# Designing a minibinder for a LytR/AlgR family response regulator

The target is a LytR/AlgR family response regulator transcription factor from Actinomycetes.

Target sequence: MNAAVDYPQTAPASLRVLAVDDEPPALDELAFLLRADPRVAKVTTATDATEALRVLRDTDVDAVFLDIRMPGLDGMELARLLARFAKPPAIVFVTAYDDRAAEAFDLGVTDYVRKPVQADRVAESLRRG

Starting binder: MSEEEEWEKALERARRYREILKKYGASSKTISFIENLPDSSLKELKKDVELLDLMVELFEANQ

Folding the sequences together gives this model.
């Protein structure tokens, strides 16, 4: 049996990922990059916090990639909720904005990634989580 | 169900969830969101109540 810690490209795909962004082109690009990574078994997408919470209610999710700015309940508040779980998913912010990085750091999120998103940066975030 | 009955039912659920989320230490921003629920559109109120339902359900299920 191969443990994937040292050789991620030899591990079977196992990660179930939720990608959240209210802008469809950005969401599609992120989902494409995530689905291309060999560690990712499934990518589910959501365009707002309500959709994201429905996915989290109905399925097991290992990592959430989310944009901070969304209408209604924004990504930071969604992350605050998730961080209160006894076993929280890995949280990766993907955003055009730097001004919330200190707040994200205080929450202990796995990563904070600037848009535009690149494949090698996504791969690094998945390695952390 | 009449629109007025739907309003009252939605408002009652929102008040109940406000107390639950305060008990679990919701952030001040989340509490402000709950305290400023829309009062001009039943459709908008229903969306916000669904969000609150999900937040409470997930918080309780994942302790």
């Amino acid at each position: 049996m191969n443990a994937a810690v040292d050789y991620p490209q030899t591990a079977p795909a196992s990660l179930r990922v939720l990608a959240v962004d209210d802008e469809p082109p950005a969401l599609d690009e992120l989902a494409f990059l995530l689905r291309a990574d060999p560690r990712v078994a499934k990518v589910t997408t959501a365009t707002d916090a309500t959709e994201a919470l429905r996915v989290l209610r109905d399925t097991d999710v290992d990592a959430v990639f989310l944009d901070i700015r969304m209408p209604g309940l924004d990504g930071m508040e969604l992350a605050r909720l998730l961080a209160r779980f006894a076993k929280p998913p890995a949280i990766v912010f993907v955003t055009a904005y730097d001004d919330r990085a200190a707040e994200a750091f205080d929450l202990g999120v796995t990563d904070y990634v600037r848009k535009p998103v690149q494949a090698d940066r996504v791969a690094e975030s998945l390695r952390r989580g | 169900m009449s629109e007025e009955e739907e309003w009252e039912k939605a408002l009652e659920r929102a008040r109940r969830y406000r107390e639950i989320l305060k008990k679990y230490g919701a952030s001040s921003k989340t509490i402000s969101f709950i305290e400023n629920l829309p009062d001009s559109s039943l459709k908008e109120l229903k969306k916000d109540v669904e969000l609150l339902d999900l937040m409470v359900e997930l918080f309780e299920a994942n302790q």

The structures and binding effects described here are computed predictions rather than measurements.

## Helices 2 and 3 around target L73

What does T30L, in helix 2 of the starting binder, do to the complex?

It is predicted to stabilize it, so this candidate becomes the parent, the design on which further mutations are made. Threonine hydrogen-bonds to target E77, whereas leucine only grazes E77 and L73. A nonpolar side chain may suit the neighborhood of target L73, but such light contact does not clearly explain the gain.

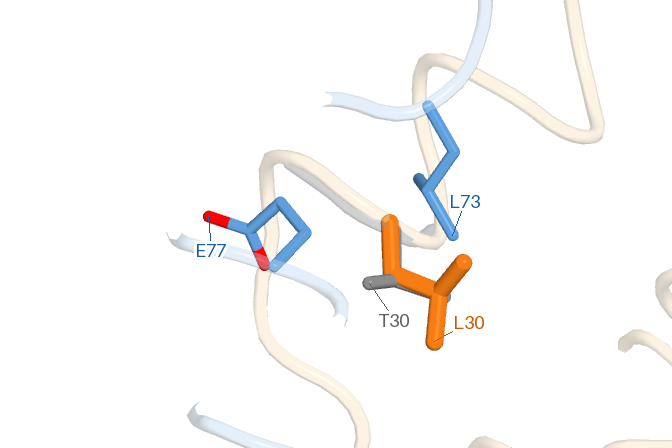
T30L beside target L73 and E77, with the old side chain in gray, the new one in orange and target residues in blue. Dashes in these pictures mark polar contacts in a single prediction; a bond that most other predictions lack is treated as absent in the text.

How does M55I, in helix 3, affect binding?

Predicted binding is weaker, and the parent keeps M55. Methionine lies against target L53, L73 and L81, while isoleucine reaches only L81. The shorter, branched side chain probably cannot span this hydrophobic patch.

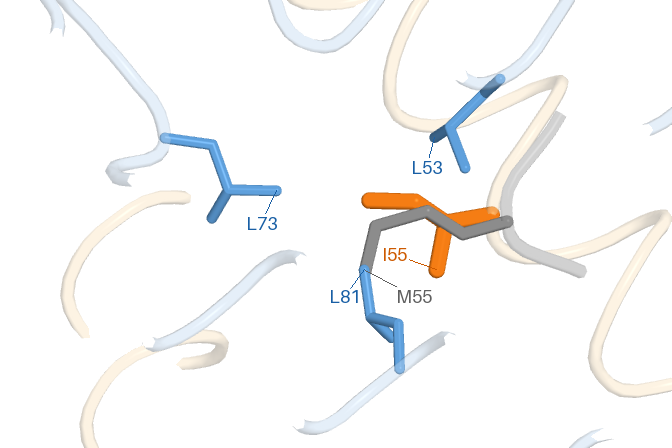
M55I with target L53, L73 and L81.

What follows from pairing F33L in helix 2 with K47R in helix 3?

Predicted affinity decreases sharply, and neither mutation is kept. In the parent, F33 rests on target G72 and L73, and K47 forms a salt bridge with target D48. The candidate cannot be placed reliably on the target, so its contacts are unknown. Arginine preserves the charge, which makes the lost aromatic ring the likelier cause, but neither mutation is tested alone.

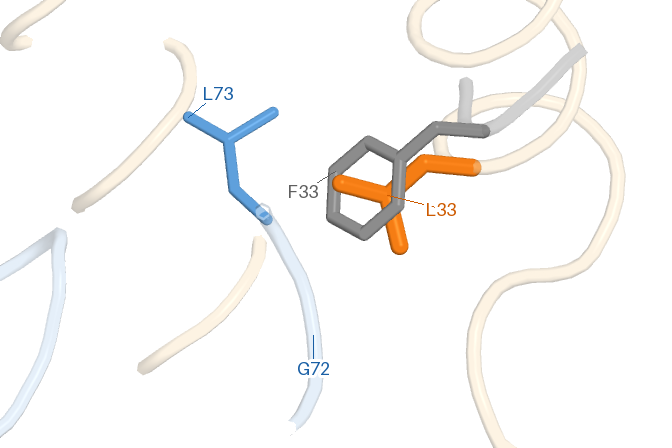
F33L with target G72 and L73.

## The polar rim and the face of helix 3

How does the binder fare with Y24F in helix 1 and E60K in helix 3?

Predicted binding is stronger, and both mutations join the parent. Binder residue 24 hydrogen-bonds to target R84 through its backbone, so the bond survives removal of the tyrosine hydroxyl. Residue 60 reverses its charge but has no lasting contact with the target in either form. These contacts leave the gain unexplained.

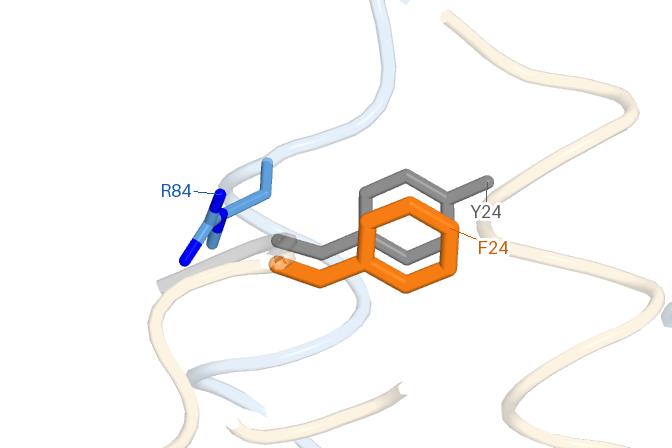
Y24F with target R84.

What happens when K29E in helix 2 accompanies K47T, E57I and L58F in helix 3?

The set is predicted to destabilize the complex greatly and is dropped. The parent's K29 lies along target E77, near the like-charged R100, and its K47 meets target D48 and T50. Binder E57 leans on target R57, while binder L58 nestles among target L53, L56, R57 and F85. Phenylalanine might crowd that site, but the candidate has no dependable bound structure, and any of the mutations could contribute.

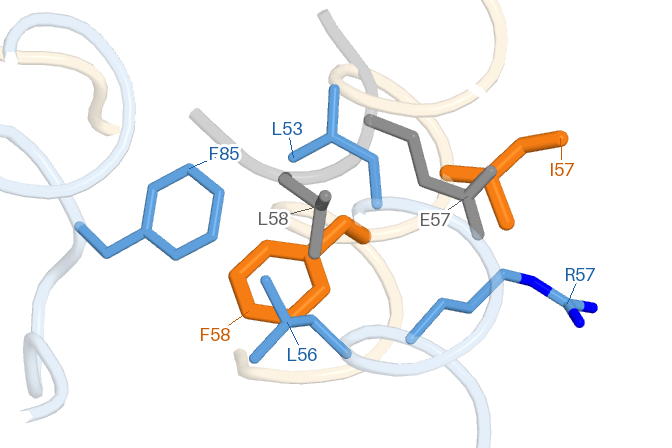
L58F and E57I with target L53, L56, R57 and F85.

What is the combined effect of L11M in helix 1, K29S in helix 2, and K47N and F59L in helix 3?

Predicted affinity is essentially unchanged, so the parent stays. Binder residue 11 remains off the interface, and S29 replaces lysine's packing against target E77 with a hydrogen bond. Binder N47 gives up target D48 and T50, and L59 keeps target L81 but loses R84. Binder F33 also slips away from target L73. Either these losses matter little or gains offset them.

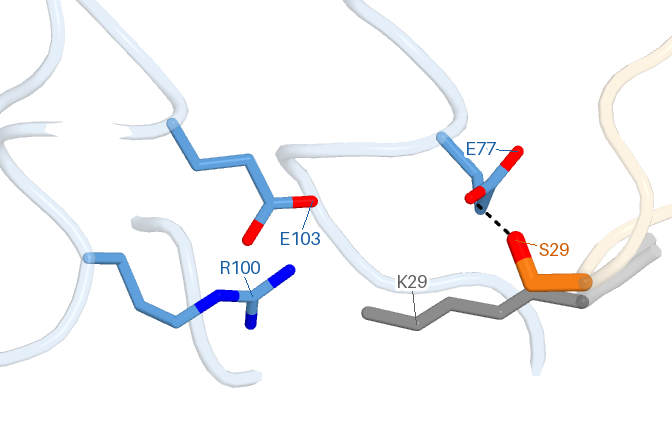
K29S with target E77, R100 and E103.

What does K29S do by itself?

Predicted binding is much weaker, and K29 is retained. Serine again hydrogen-bonds to target E77, and a positive charge near target R100 is gone. Both changes look favorable, so the contacts explain the result poorly. Lysine's packing against target E77 may matter here, but the previous candidate tolerates its loss, suggesting that the cost depends on the rest of the binder.

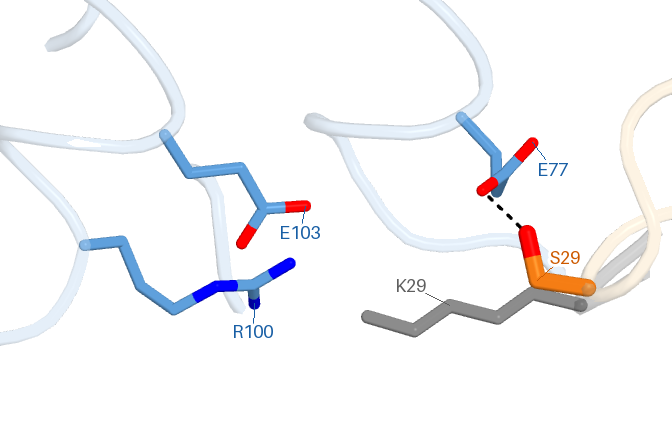
K29S beside target E77, R100 and E103.

How does the complex respond to L54M in helix 3?

Predicted affinity decreases steeply, so the parent keeps L54. Methionine preserves leucine's contacts with target L53 and R57 and also reaches target R54. Its neighbors suffer, however: binder E57 loses target R57, and binder L58 loses target L56 and R57. The longer side chain appears to disturb how the next turn of the helix sits, outweighing its own added contact.

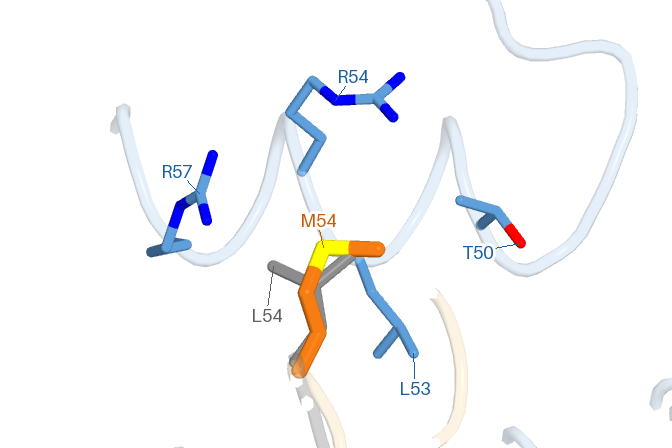
L54M with target T50, L53, R54 and R57.

What comes of L30I in helix 2 together with E50P, L51Y and L58N in helix 3?

Predicted binding is far weaker, and the candidate is set aside. In the parent, L30 skims target L73 and E77, E50 meets target T50 and forms a salt bridge with R54, and L51 covers target A49, T50, L53 and L73. No trustworthy placement emerges for the candidate. Proline could strain the helix, tyrosine could be too bulky, and asparagine puts a polar group in the largely hydrophobic site of binder L58, but these effects cannot be separated.

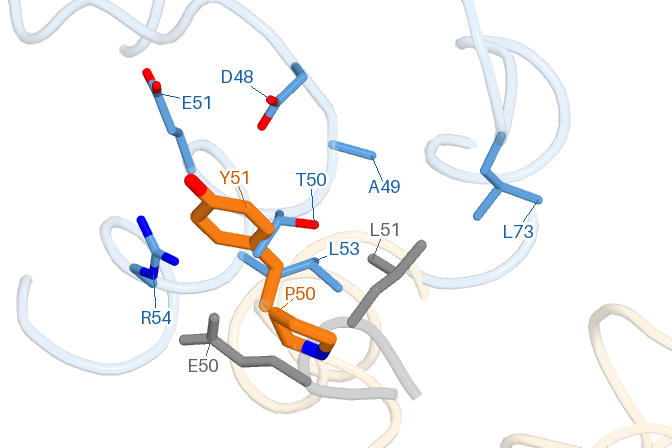
L51Y and E50P, laid onto the parent's pose, with target D48, A49, T50, E51, L53, R54 and L73.

## The surface from target T50 to L81

How does a candidate with W7F in helix 1 and K47N, D48N and F59L in helix 3 compare with the parent?

Its predicted affinity increases, and all four mutations are carried forward. Binder residues 7 and 48 have no persistent target contact before or after. Binder N47 loses the salt bridge to target D48 and only brushes T50, while binder L59 holds target L81 but lets go of R84. These losses do not account for a gain. K47N and F59L also appear in the earlier neutral candidate, so W7F or D48N may help, although that candidate carries L11M and K29S as well.

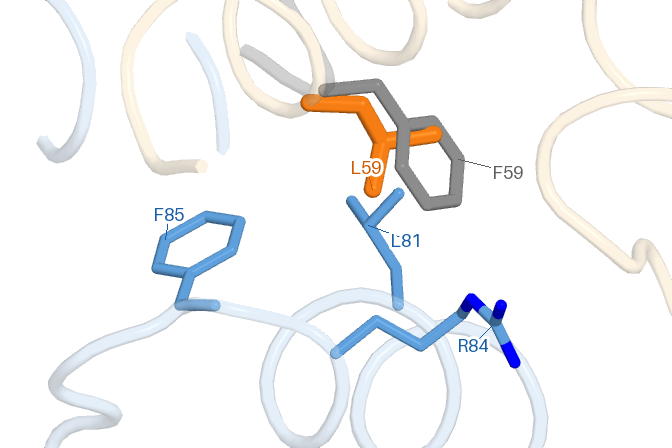
F59L with target L81, R84 and F85.

What do L51T and M55I, both in helix 3, do together?

They are predicted to destabilize the complex and are not kept. Threonine hydrogen-bonds to target T50, replacing leucine's broad contact with target A49, T50, L53 and L73. Isoleucine retains target L53 and L81 but, as before, misses L73. Binder F33, E50 and L59 also lose their packing against target L73, T50 and L81, respectively. The hydrogen bond apparently cannot repay the lost hydrophobic coverage.

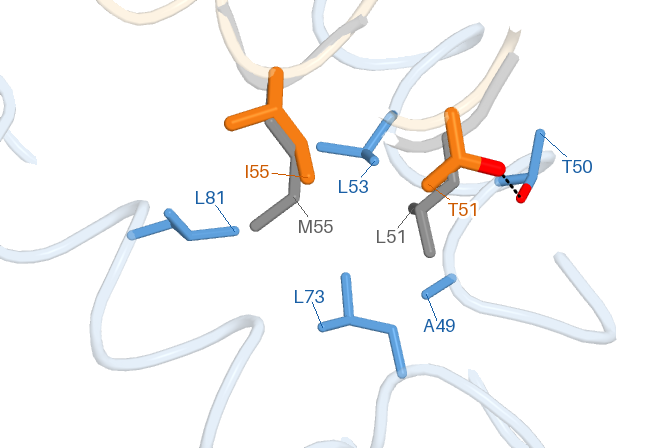
L51T and M55I with target A49, T50, L53, L73 and L81.

Where do F24M in helix 1, F33Y in helix 2, and N47S and L58F in helix 3 take the design?

Predicted affinity falls a long way, and the parent stands. Its F24 backbone bonds to target R84, its F33 covers target G72 and L73, its N47 grazes target T50, and its L58 sits beside target L56 and F85. The candidate's position is too uncertain to show what survives. L58F again accompanies a large loss, consistent with crowding, but the hydroxyl added by F33Y or the other mutations could also be responsible.

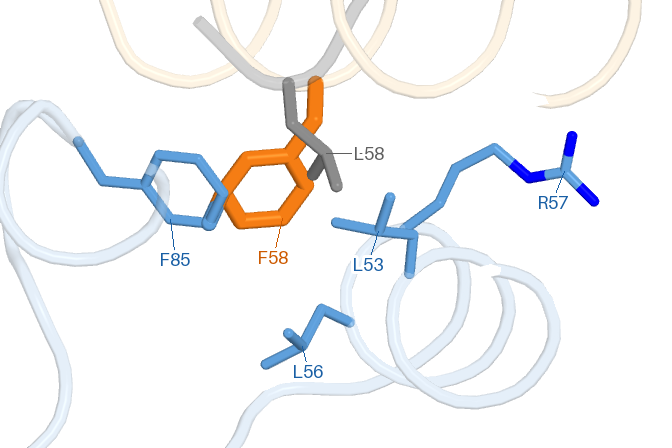
L58F with target L53, L56, R57 and F85.

## Charged edges and loop contacts

What results from K29S in helix 2 with D53K in helix 3?

Predicted binding is weaker, so the pair is discarded. Binder residue 53 has no stable target contact either way. In the current parent, K29 forms a salt bridge with target D74 and lies against E77, whereas S29 hydrogen-bonds to target R84 through its backbone and side chain. Binder F33 leaves target G72 and gains E77, R80 and L81. The hydrogen bonds from binder F24 to target R84 and from binder S27 to target E77 disappear. The binder seems to shift into a less favorable position, though neither mutation can be singled out.

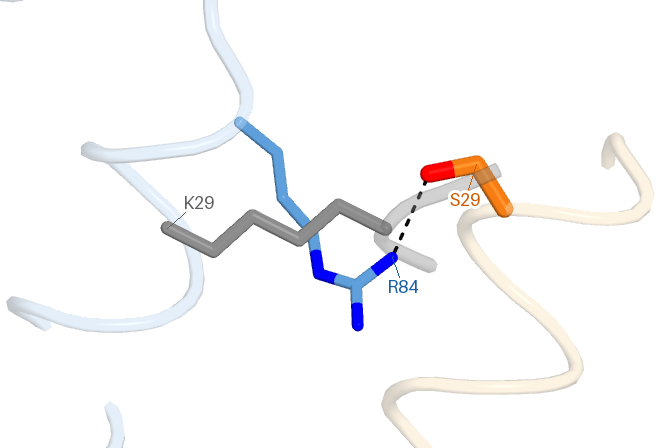
K29S with target R84, the old binder laid onto the new pose.

How do E50N, E57D and L59R in helix 3, with Q63I in the terminal loop, affect the complex?

They are predicted to destabilize it severely, and none is adopted. The parent's E50 pairs with target R54, its E57 and L59 rest against target R57 and L81, and its Q63 lightly meets target R84 and A86. With no reliable model of the bound candidate, the cause is uncertain. Removing a salt bridge and bringing arginine to a hydrophobic spot near target R84 are both plausible costs.

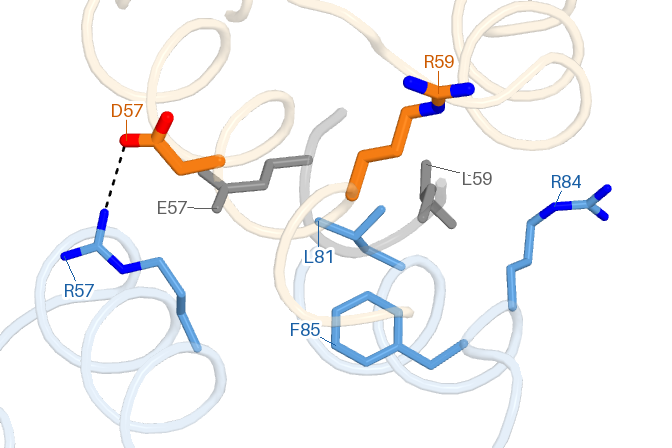
E57D and L59R with target R57, L81, R84 and F85.

What about the loop mutations S27A and Q63H, combined with L30I in helix 2 and E50R in helix 3?

Predicted binding is much weaker, leaving the parent in place. Its L30 and Q63 make only glancing contact, but its S27 hydrogen-bonds to target E77 and its E50 attracts target R54. Alanine lacks serine's hydroxyl, and arginine could repel target R54. These remain inferences, because the candidate does not settle into a credible bound position.

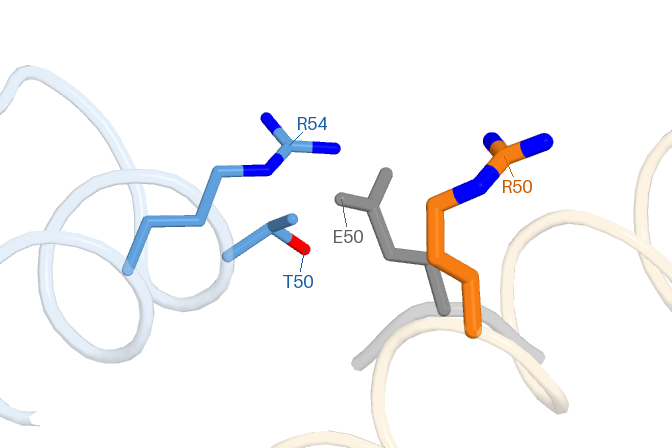
E50R with target T50 and R54.

How does K29S in helix 2 fare alongside R13K in helix 1?

Predicted affinity stays about level, and the parent is retained. Binder residue 13 makes no consistent target contact. Serine trades lysine's salt bridge with target D74 and packing against E77 for a hydrogen bond to E77, and it removes the charge near target R100. These changes may balance here, which again suggests that the effect of K29S depends on the surrounding sequence.

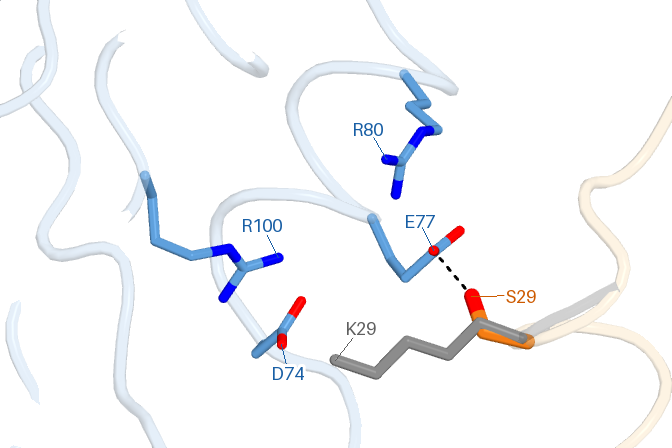
K29S with target D74, E77, R80 and R100.

What is the effect of N62P in the binder's terminal loop?

It is predicted to destabilize the complex greatly, so N62 stays. Asparagine lies against target F85, and its backbone hydrogen-bonds to the backbone of target A86. Proline keeps only a faint contact with A86. Because proline has no backbone NH and restricts the chain's shape, it probably prevents this pairing.

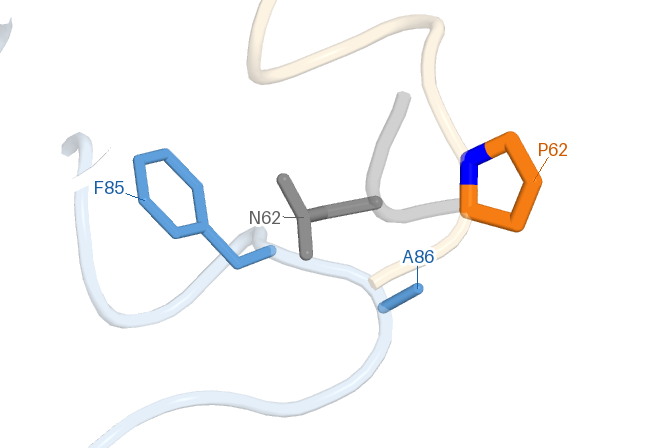
N62P with target F85 and A86.

## The whole interface

The best design carries W7F, Y24F, T30L, K47N, D48N, F59L and E60K. Its predicted binding is far stronger than that of the starting binder, and its interface is modelled with confidence.

Final binder: MSEEEEFEKALERARRYREILKKFGASSKLISFIENLPDSSLKELKNNVELLDLMVELLKANQ

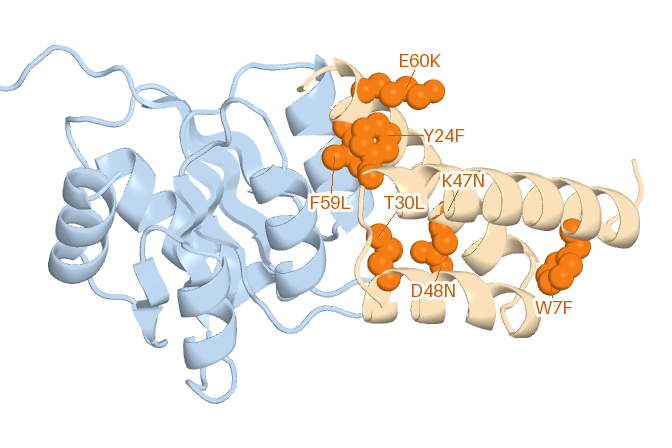
The final complex, with the target in pale blue, the binder in pale orange and side chains that differ from the start as orange spheres.

The predictions favor a hydrophobic face on binder helix 3, formed by L51, L54, M55, L58 and L59, over target L53, L56, L73, L81 and F85. Shape matters as well as hydrophobicity: position 54 prefers leucine to methionine, while position 55 prefers methionine to isoleucine. On helix 2, leucine is favored over threonine at position 30, and F33 covers target G72 and L73.

Around this core, the favored design keeps binder S27 hydrogen-bonded to target E77, binder E57 against target R57, and salt bridges from binder K29 and E50 to target D74 and R54. The backbones of binder F24 and N62 bond to target R84 and A86.

The predictions argue against proline at binder position 62, and serine at 29 is neutral at best. Less certainly, since the evidence comes from combined mutations, they also discourage replacing F33, swapping L51 or L58 for polar or aromatic side chains, removing the negative charge of E50, and placing arginine at 59.